Refining an antibody Fv against an SMI1/KNR4 family protein

The target is an SMI1/KNR4 family protein from Stutzerimonas nitrititolerans. The antibody meets it at a site made of loops and strands, where charged residues surround an exposed hydrophobic patch.

Target sequence: MNNWKYAKNNVTEVEIKEVESLSGFLLSDELKKVLIELNNGRPKNNLFDTKKAKGRVFEKLLSINKEDSENIFKTNESLSNQLPENMLALAADPFGNYICINKDQQAFLWLHETSELEATGKTMTGLIDSLYS

Starting heavy (HC) and light (LC) variable domains: VH: QVHLVQSGAEVKEPGSSVTVSCKASGGTIYDDAVSWVRQAPGQGLEWMGGIDLFDDTTTSAQRFQGRVTFTADESTTTVYMDLSSLRSDDTAVYYCARAAPYRAPSSGGYLASVFYSWGQGTLVTVSS VL: EIVMTQSPATLSLSSGERATLSCRASRSINGGLAWYQQKPGQAPRLLIYDTSRRYTGFSARFAGSGSGTEFTLTISSLQSEDSAIYYCQQRYGDVHATFGQGTKVEIK

Folding the sequences together gives this model.
Amino acid sequence: MNNWKYAKNNVTEVEIKEVESLSGFLLSDELKKVLIELNNGRPKNNLFDTKKAKGRVFEKLLSINKEDSENIFKTNESLSNQLPENMLALAADPFGNYICINKDQQAFLWLHETSELEATGKTMTGLIDSLYS
Amino acid sequence: QVHLVQSGAEVKEPGSSVTVSCKASGGTIYDDAVSWVRQAPGQGLEWMGGIDLFDDTTTSAQRFQGRVTFTADESTTTVYMDLSSLRSDDTAVYYCARAAPYRAPSSGGYLASVFYSWGQGTLVTVSS
Amino acid sequence: EIVMTQSPATLSLSSGERATLSCRASRSINGGLAWYQQKPGQAPRLLIYDTSRRYTGFSARFAGSGSGTEFTLTISSLQSEDSAIYYCQQRYGDVHATFGQGTKVEIK
Repeated sequence: MNNWKYAKNNVTEVEIKEVESLSGFLLSDELKKVLIELNNGRPKNNLFDTKKAKGRVFEKLLSINKEDSENIFKTNESLSNQLPENMLALAADPFGNYICINKDQQAFLWLHETSELEATGKTMTGLIDSLYS
Repeated sequence: QVHLVQSGAEVKEPGSSVTVSCKASGGTIYDDAVSWVRQAPGQGLEWMGGIDLFDDTTTSAQRFQGRVTFTADESTTTVYMDLSSLRSDDTAVYYCARAAPYRAPSSGGYLASVFYSWGQGTLVTVSS
Repeated sequence: EIVMTQSPATLSLSSGERATLSCRASRSINGGLAWYQQKPGQAPRLLIYDTSRRYTGFSARFAGSGSGTEFTLTISSLQSEDSAIYYCQQRYGDVHATFGQGTKVEIK
């Protein structure tokens, strides 16, 4: 199984409700569990594919605790002019791109260079479960 | 803003050793791998090796094997490069850099990836 | 070991001109090519990763392309702040990184 470093034990269902308020949609129970257990975490097996490219990098989950420096609230605020409505950035790569979800929990890579979205064809939890080395 | 902050310049005698430290400072401070690259005066960039912070696995370029050691202090998020048996052609600016967390199927870590965040550099001068 | 050879050594152009920098690998590489910009007295900055992807903080004037053994960095409208030395870099799986010797870009 995958190994995660730097996950914080500093979030509960309270923070999940704030994320749902931010996004404007509900998260699946499966995703909520991942976000609570692996908040702010960095996976050792960290590669994923999009429909356009292999070997994209999943660096870390953004923190859902607003007190943390690299948190989802600051990140999504900074992207508010660039992401489509009803998209939520949940994770980052090392190059200034973000892994985002839509209301159906489908995962996309948002590319800062072009503002394009690359579909992964997976839910966020499916993507996380499929991370490889 | 996250910065890699390196220790100050050093002047060393031939045959001695040097330790250069590299600490993440500011905002978000999470590194999966740190590599070291040096640059002699007026010359290009030379990769030396690095350390994968997930398991402290190290790799060094062949020309430095036996002379360079990379270590980390996880409690302070500081990485160290120790270079021994210094000679005049070791005079260079030494950079630490965060390597992208990128693994190939045949190994346990990525030490020679792309370097997306660099320290300010540390000049080490070895007297002739 | 893969040797990276850059050309030209120096590229002197007027502001607004198109700059083309070449990087050749001694054998076909896997895992993509990176480009770095280094200004005098500064650390290198990642410019291009994965052959053609721009790192955050760089203008769309910078474009990378290539495959196999031949790679190119293009600056579509050269500006004074683009004066720097540019290095290409390959990674050899997860073992070694090798840099080219650099191309200096100057504004006339």

Numbering runs sequentially along each chain. All structures and outcomes here come from computation, not measurement.

In the starting model, HC CDR-H2 lies against target K5, P43 and K44. CDR-H3 and LC residues in and around CDR-L2 surround target F95, while LC arginines reach target E113 and E118. Each candidate is built on the best design so far and compared with it.

The first candidate, bearing HC R98→D + LC Y49→M + LC S52→Y, is predicted to engage the target less tightly than the starting design. It has no reliable modelled pose, so its contacts are unknown. HC R98 forms a salt bridge with target E59, which aspartate could repel, and LC Y49 rests on target F95 and hydrogen-bonds to N97. LC S52 only grazes target E113. No single substitution can be blamed.

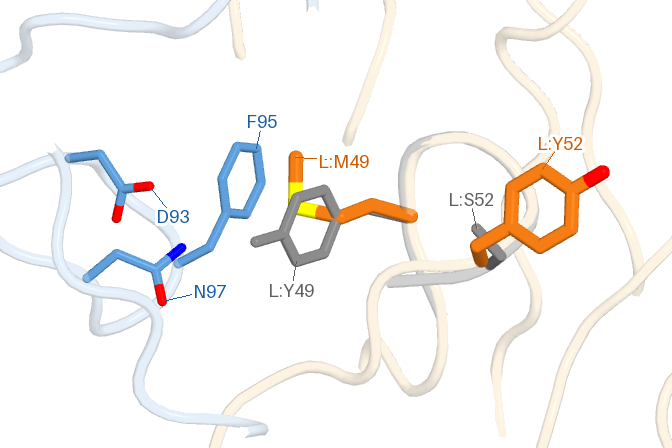
LC S52→Y and Y49→M overlaid on the earlier pose near target D93, F95 and N97, with old side chains gray, new ones orange and target residues blue. Each close-up shows one of several predicted models, with close polar atoms joined by dashes; the text counts only contacts that most of the models share.

Once LC Y55→N is in the sequence, predicted affinity is lower. This CDR-L2 tyrosine lies against target F95, and the variant cannot be placed with confidence. A small polar amide is probably a poor replacement for a ring beside phenylalanine.

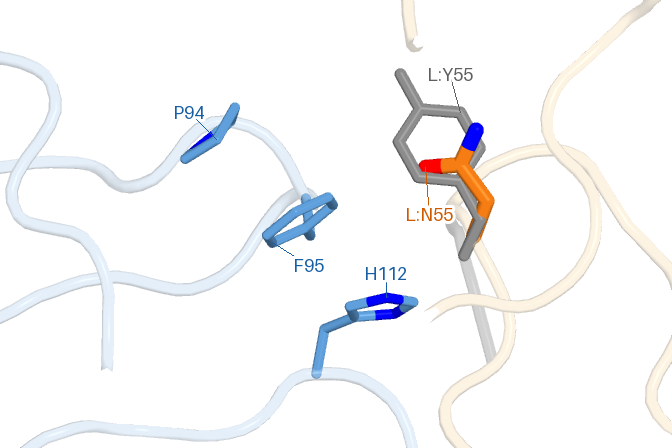
LC Y55→N with target P94, F95 and H112.

For the HC A100→V + LC H96→P variant, we'd expect stronger binding. In CDR-H3, alanine contacts target F95, whereas valine brushes V57, P94 and F95. Neither residue at LC 96 touches the target consistently, and HC P101 and Y102 lose contacts with target N46, V57 and L47. Valine suits a hydrophobic patch, but the contacts do not explain the gain. Both substitutions are carried forward.

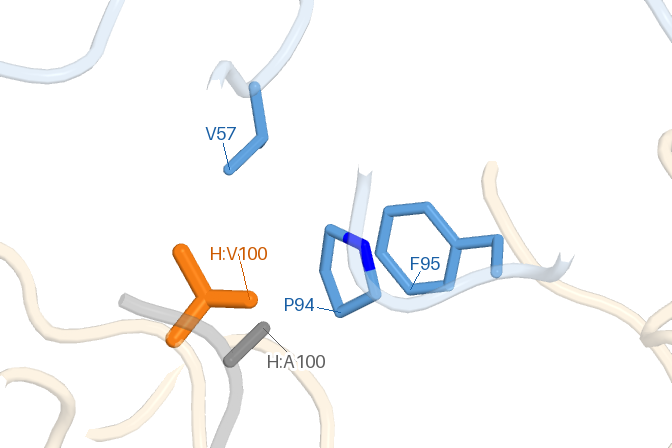
HC A100→V with target V57, P94 and F95.

The next change is HC Y30→F + HC D32→R, and the predicted hold on the target is tighter. In CDR-H1, position 30 trades contact with target R42 for a backbone hydrogen bond to Y6. HC D32 only skims target N46, but the longer arginine hydrogen-bonds to the backbone of target K44. HC R103 also leaves the like-charged K44, although HC D31 approaches the acidic target E59. The new hydrogen bonds plausibly help, and the pair is kept.

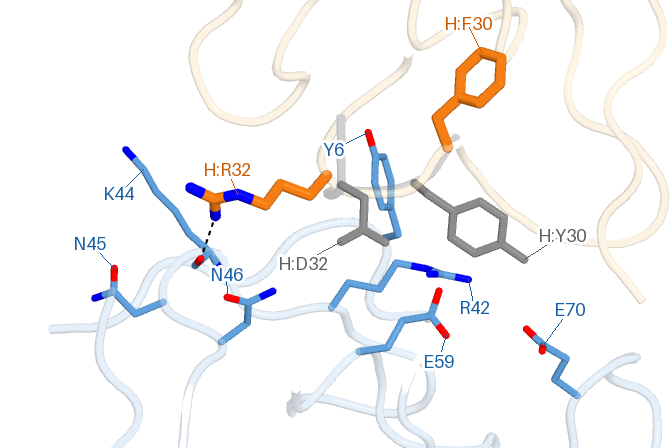
HC Y30→F and D32→R with target Y6, R42, K44, N46 and E59.

The binder bearing HC F54→R is predicted to engage the target far less tightly than the best design so far. The CDR-H2 phenylalanine nestles against target K5, P43 and K44, while arginine scarcely reaches K44 and S133. The pose shifts, and HC R32 loses its hydrogen bond. A ring can lie along proline and the hydrocarbon stems of lysines, whose charged tips probably repel arginine.

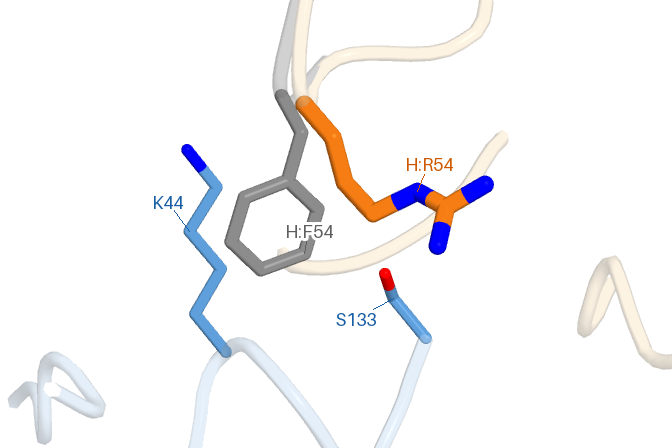
HC F54→R with target K44 and S133, the old binder overlaid on the new pose.

With HC R103→I + LC R54→Y in the sequence, computed affinity drops. In CDR-H3, isoleucine loses the arginine's contact with target L47. In CDR-L2, tyrosine keeps the backbone hydrogen bond to target H112 and still touches E113, but cannot form the salt bridge to it. LC T56 also slips off target F95. The missing charge pair is one likely cost.

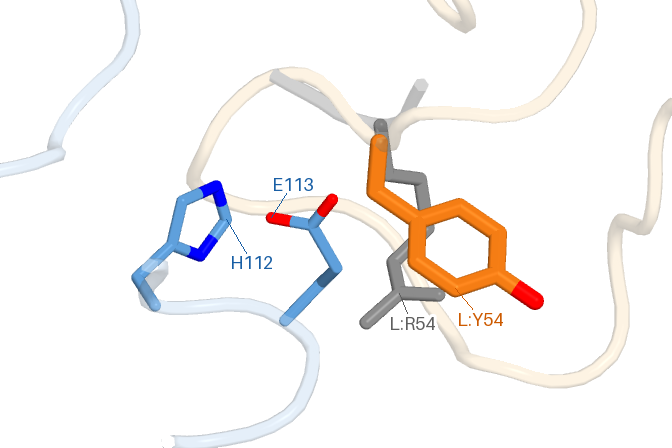
LC R54→Y with target H112 and E113.

For HC F54→P + LC R54→Y + LC T56→N, we'd expect much weaker binding. The Fv adopts a different pose, in which neither HC P54 nor LC Y54 makes lasting contact. LC T56 sits against target F95, G96 and H112, with a backbone-to-backbone hydrogen bond to F95; asparagine instead hydrogen-bonds to target R56 and E113. Disturbing both ends of the interface may explain the size of the loss.

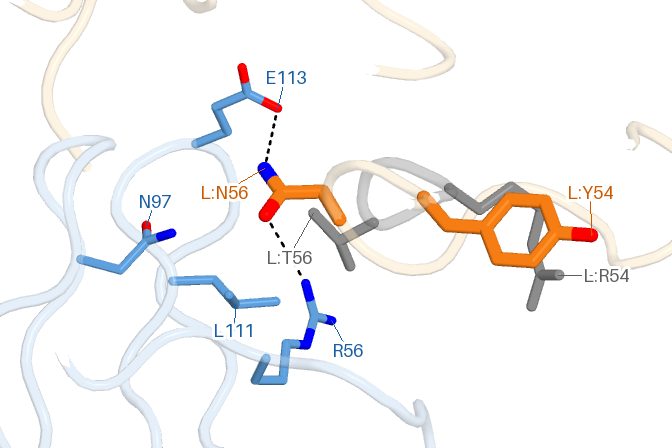
LC T56→N and R54→Y with target R56, N97, L111 and E113, the old binder overlaid on the new pose.

Changing LC Y49→F + LC R53→E loosens the modelled hold. At framework position 49, phenylalanine stays against target F95 but lacks the hydroxyl that hydrogen-bonds to N97. In CDR-L2, glutamate turns a like-charge encounter with target R56 into a salt bridge. However, target E113, E116 and E118 are also in this region, so an acid may fit poorly overall. Either substitution could be responsible.

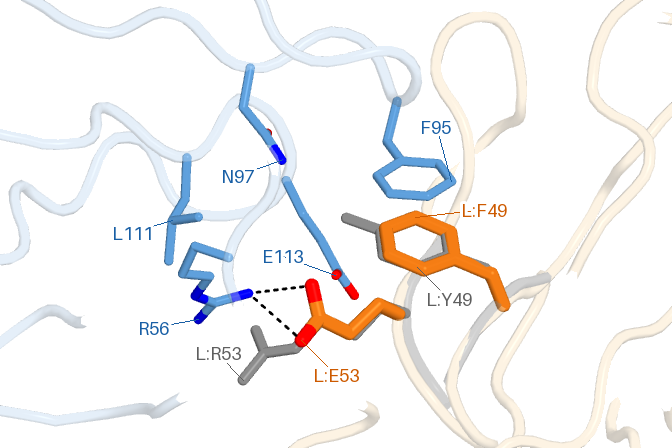
LC R53→E and Y49→F with target R56, F95, N97 and E113.

The binder bearing HC I29→L + HC P101→I + LC I29→V is predicted to engage the target more tightly. HC position 29 touches target Y6 before and after. HC I101 just reaches target L47, where proline has no stable contact, and LC position 29 stays off the interface. Elsewhere, LC R53 gains a salt bridge to target E116, and HC D31 settles against E59. The benefit may be indirect, and all three substitutions are retained.

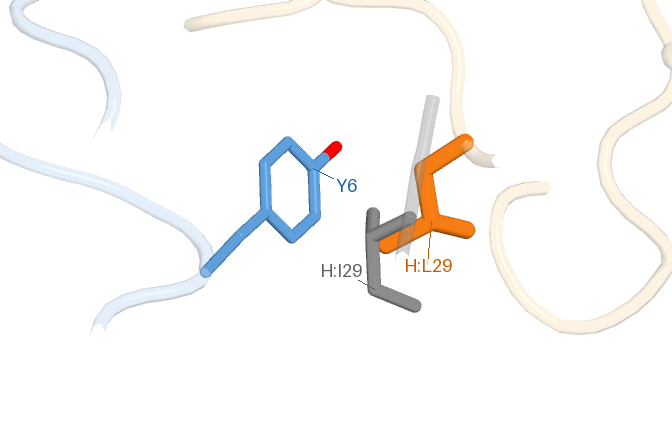
HC I29→L with target Y6.

Once HC D31→A is in the sequence, predicted affinity is higher. This CDR-H1 aspartate forms a salt bridge with target R42 but also presses against the like-charged E59. Alanine merely grazes R42. Target E59 gains a hydrogen bond from HC Y116 and loses its salt bridge with HC R98. Removing an acid from beside another acid appears to be worth more than the lost salt bridges. This becomes the best design so far.

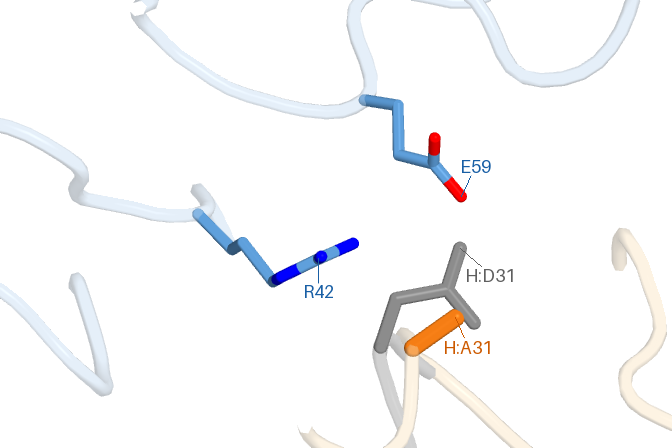
HC D31→A with target R42 and E59.

For the HC A31→D + LC G31→S variant, we'd expect weaker binding. Aspartate restores both the salt bridge to target R42 and the repulsion with E59, while LC position 31 makes no regular contact either way. HC V114 leaves target F95, and LC D50 loses a salt bridge to target R56. The result is consistent with aspartate being a liability here.

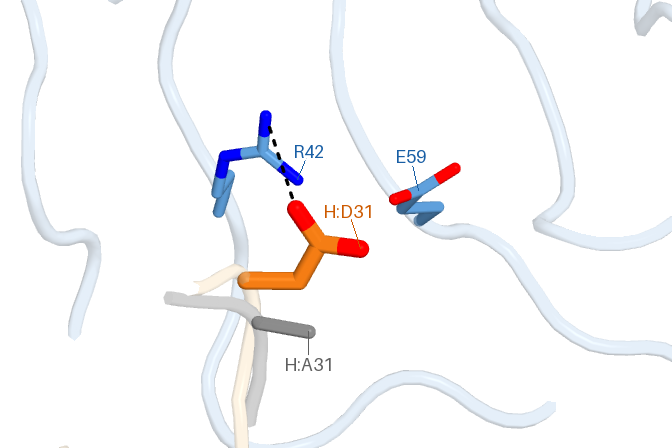
HC A31→D with target R42 and E59.

With the change HC L53→R, the computed hold is looser. The hydrogen bond from this CDR-H2 position to target K5 survives, since it uses the backbone. Other contacts are traded: HC R98 regains target E59, while LC R54 loses its salt bridge to E113. A positive charge near K5 may be unwelcome, though the contacts give no clear cause.

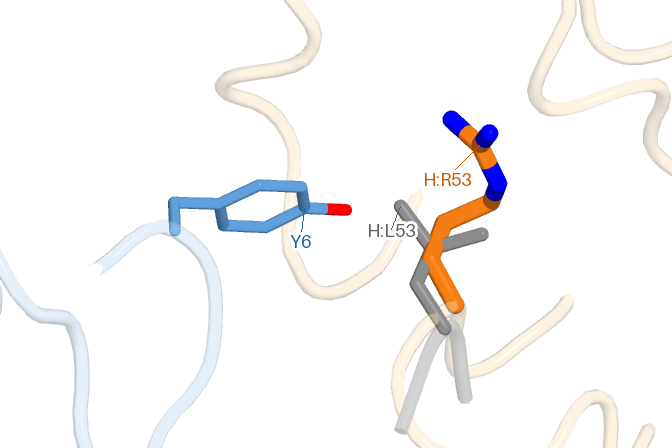
HC L53→R with target Y6.

The binder bearing HC A31→D + HC A112→G is predicted to engage the target far less tightly. Aspartate touches target Y6 and R42 and sits near E59, this time with no salt bridge to offset the repulsion. HC R32, F54 and Y116 lose contacts with target K44, R42 and E59, respectively. HC position 112 has no persistent contact, but glycine might add to the loss by making CDR-H3 more flexible.

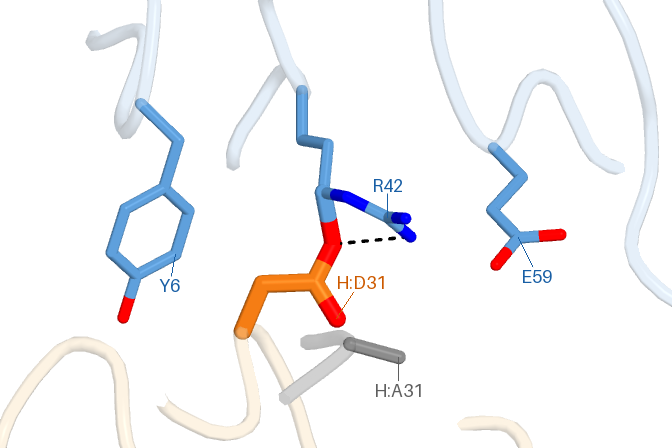
HC A31→D with target Y6, R42 and E59.

Once HC A31→D + HC V114→I are in the sequence, modelled affinity is lower. In CDR-H3, isoleucine meets target F95 as valine does. Aspartate again pairs with target R42 while crowding E59, and HC Y116 loses its hydrogen bond to E59. The aspartate is the likelier cause.

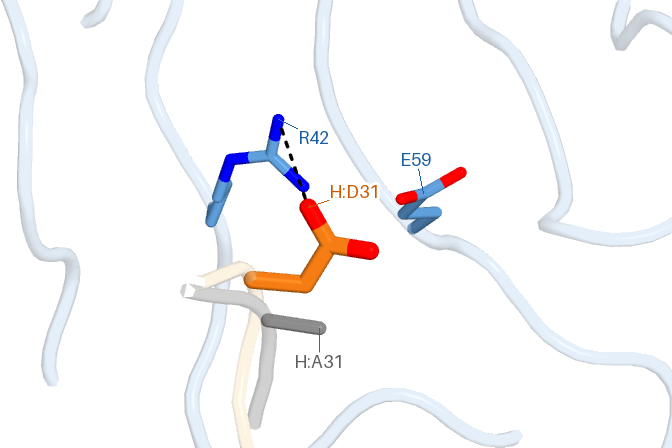
HC A31→D with target R42 and E59.

For HC A31→D + HC S113→V + LC T51→A, we'd expect much weaker binding. Aspartate brings the same attraction to target R42 and repulsion from E59, and HC R32, F54 and Y116 again lose contacts. Neither HC 113 nor LC 51 touches the target consistently, before or after, so any added cost is presumably through loop shape.

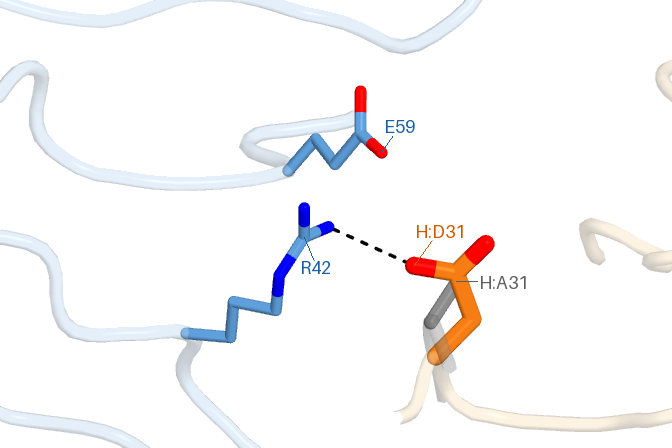
HC A31→D beside target R42 and E59.

Changing HC A31→D + HC S113→V + HC V114→I loosens the predicted hold. HC V113 stays off the target, HC I114 lies against target F95, and aspartate once more sits between target R42 and E59 as the HC Y116 hydrogen bond disappears. The loss is milder than the previous candidate's, which suggests that HC S113→V alone does not account for that larger drop.

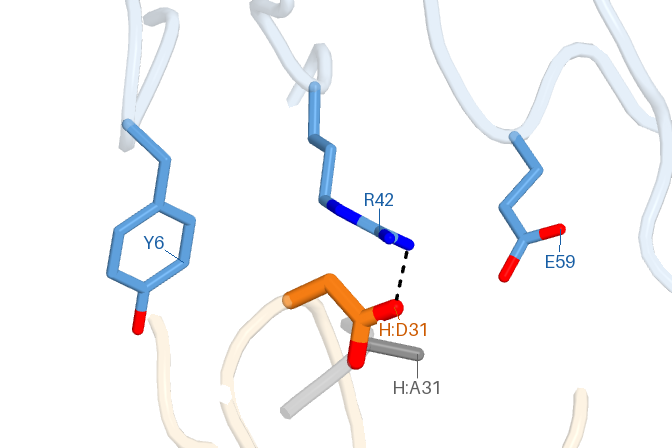
HC A31→D beside target Y6, R42 and E59.

The overall best is the candidate that introduced HC D31→A. It carries HC I29→L + Y30→F + D31→A + D32→R + A100→V + P101→I and LC I29→V + H96→P. It is predicted to bind far better than the starting design, with a confidently modelled interface.

Final sequences: VH: QVHLVQSGAEVKEPGSSVTVSCKASGGTLFARAVSWVRQAPGQGLEWMGGIDLFDDTTTSAQRFQGRVTFTADESTTTVYMDLSSLRSDDTAVYYCARAVIYRAPSSGGYLASVFYSWGQGTLVTVSS VL: EIVMTQSPATLSLSSGERATLSCRASRSVNGGLAWYQQKPGQAPRLLIYDTSRRYTGFSARFAGSGSGTEFTLTISSLQSEDSAIYYCQQRYGDVPATFGQGTKVEIK

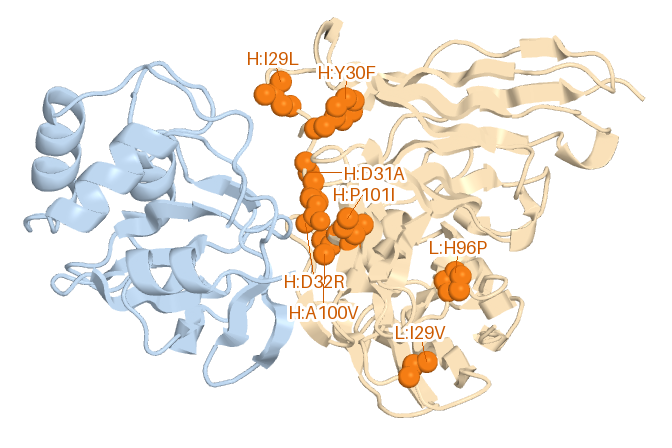
The final complex, with the target pale blue, the binder pale orange and side chains that differ from the start as orange spheres.

The predictions favor a hydrophobic enclosure around target F95, supplied by HC V114 and LC L46, Y49, Y55 and T56, with HC V100 against target V57 and HC Y116 against P94. Tyrosine also offers hydrogen bonds, from LC 49 to target N97 and from HC 116 to E59. At target K5, P43 and K44, they favor an aromatic ring at HC 54, supported by HC R32 reaching the K44 backbone and by HC D55 and E74 pairing with the lysines. Across the site, the favored design has arginines at LC 53 and 54 facing target E113, E116 and E118, and LC D50 facing target R56.

They favor a small neutral residue at HC 31, where an acid can pair with target R42 but must also sit beside E59. They also argue against arginine at HC 53 or 54 and against a small polar residue at LC 55. On this closely mixed surface, a charge has to suit all its neighbours, and an extra salt bridge does not guarantee tighter predicted binding.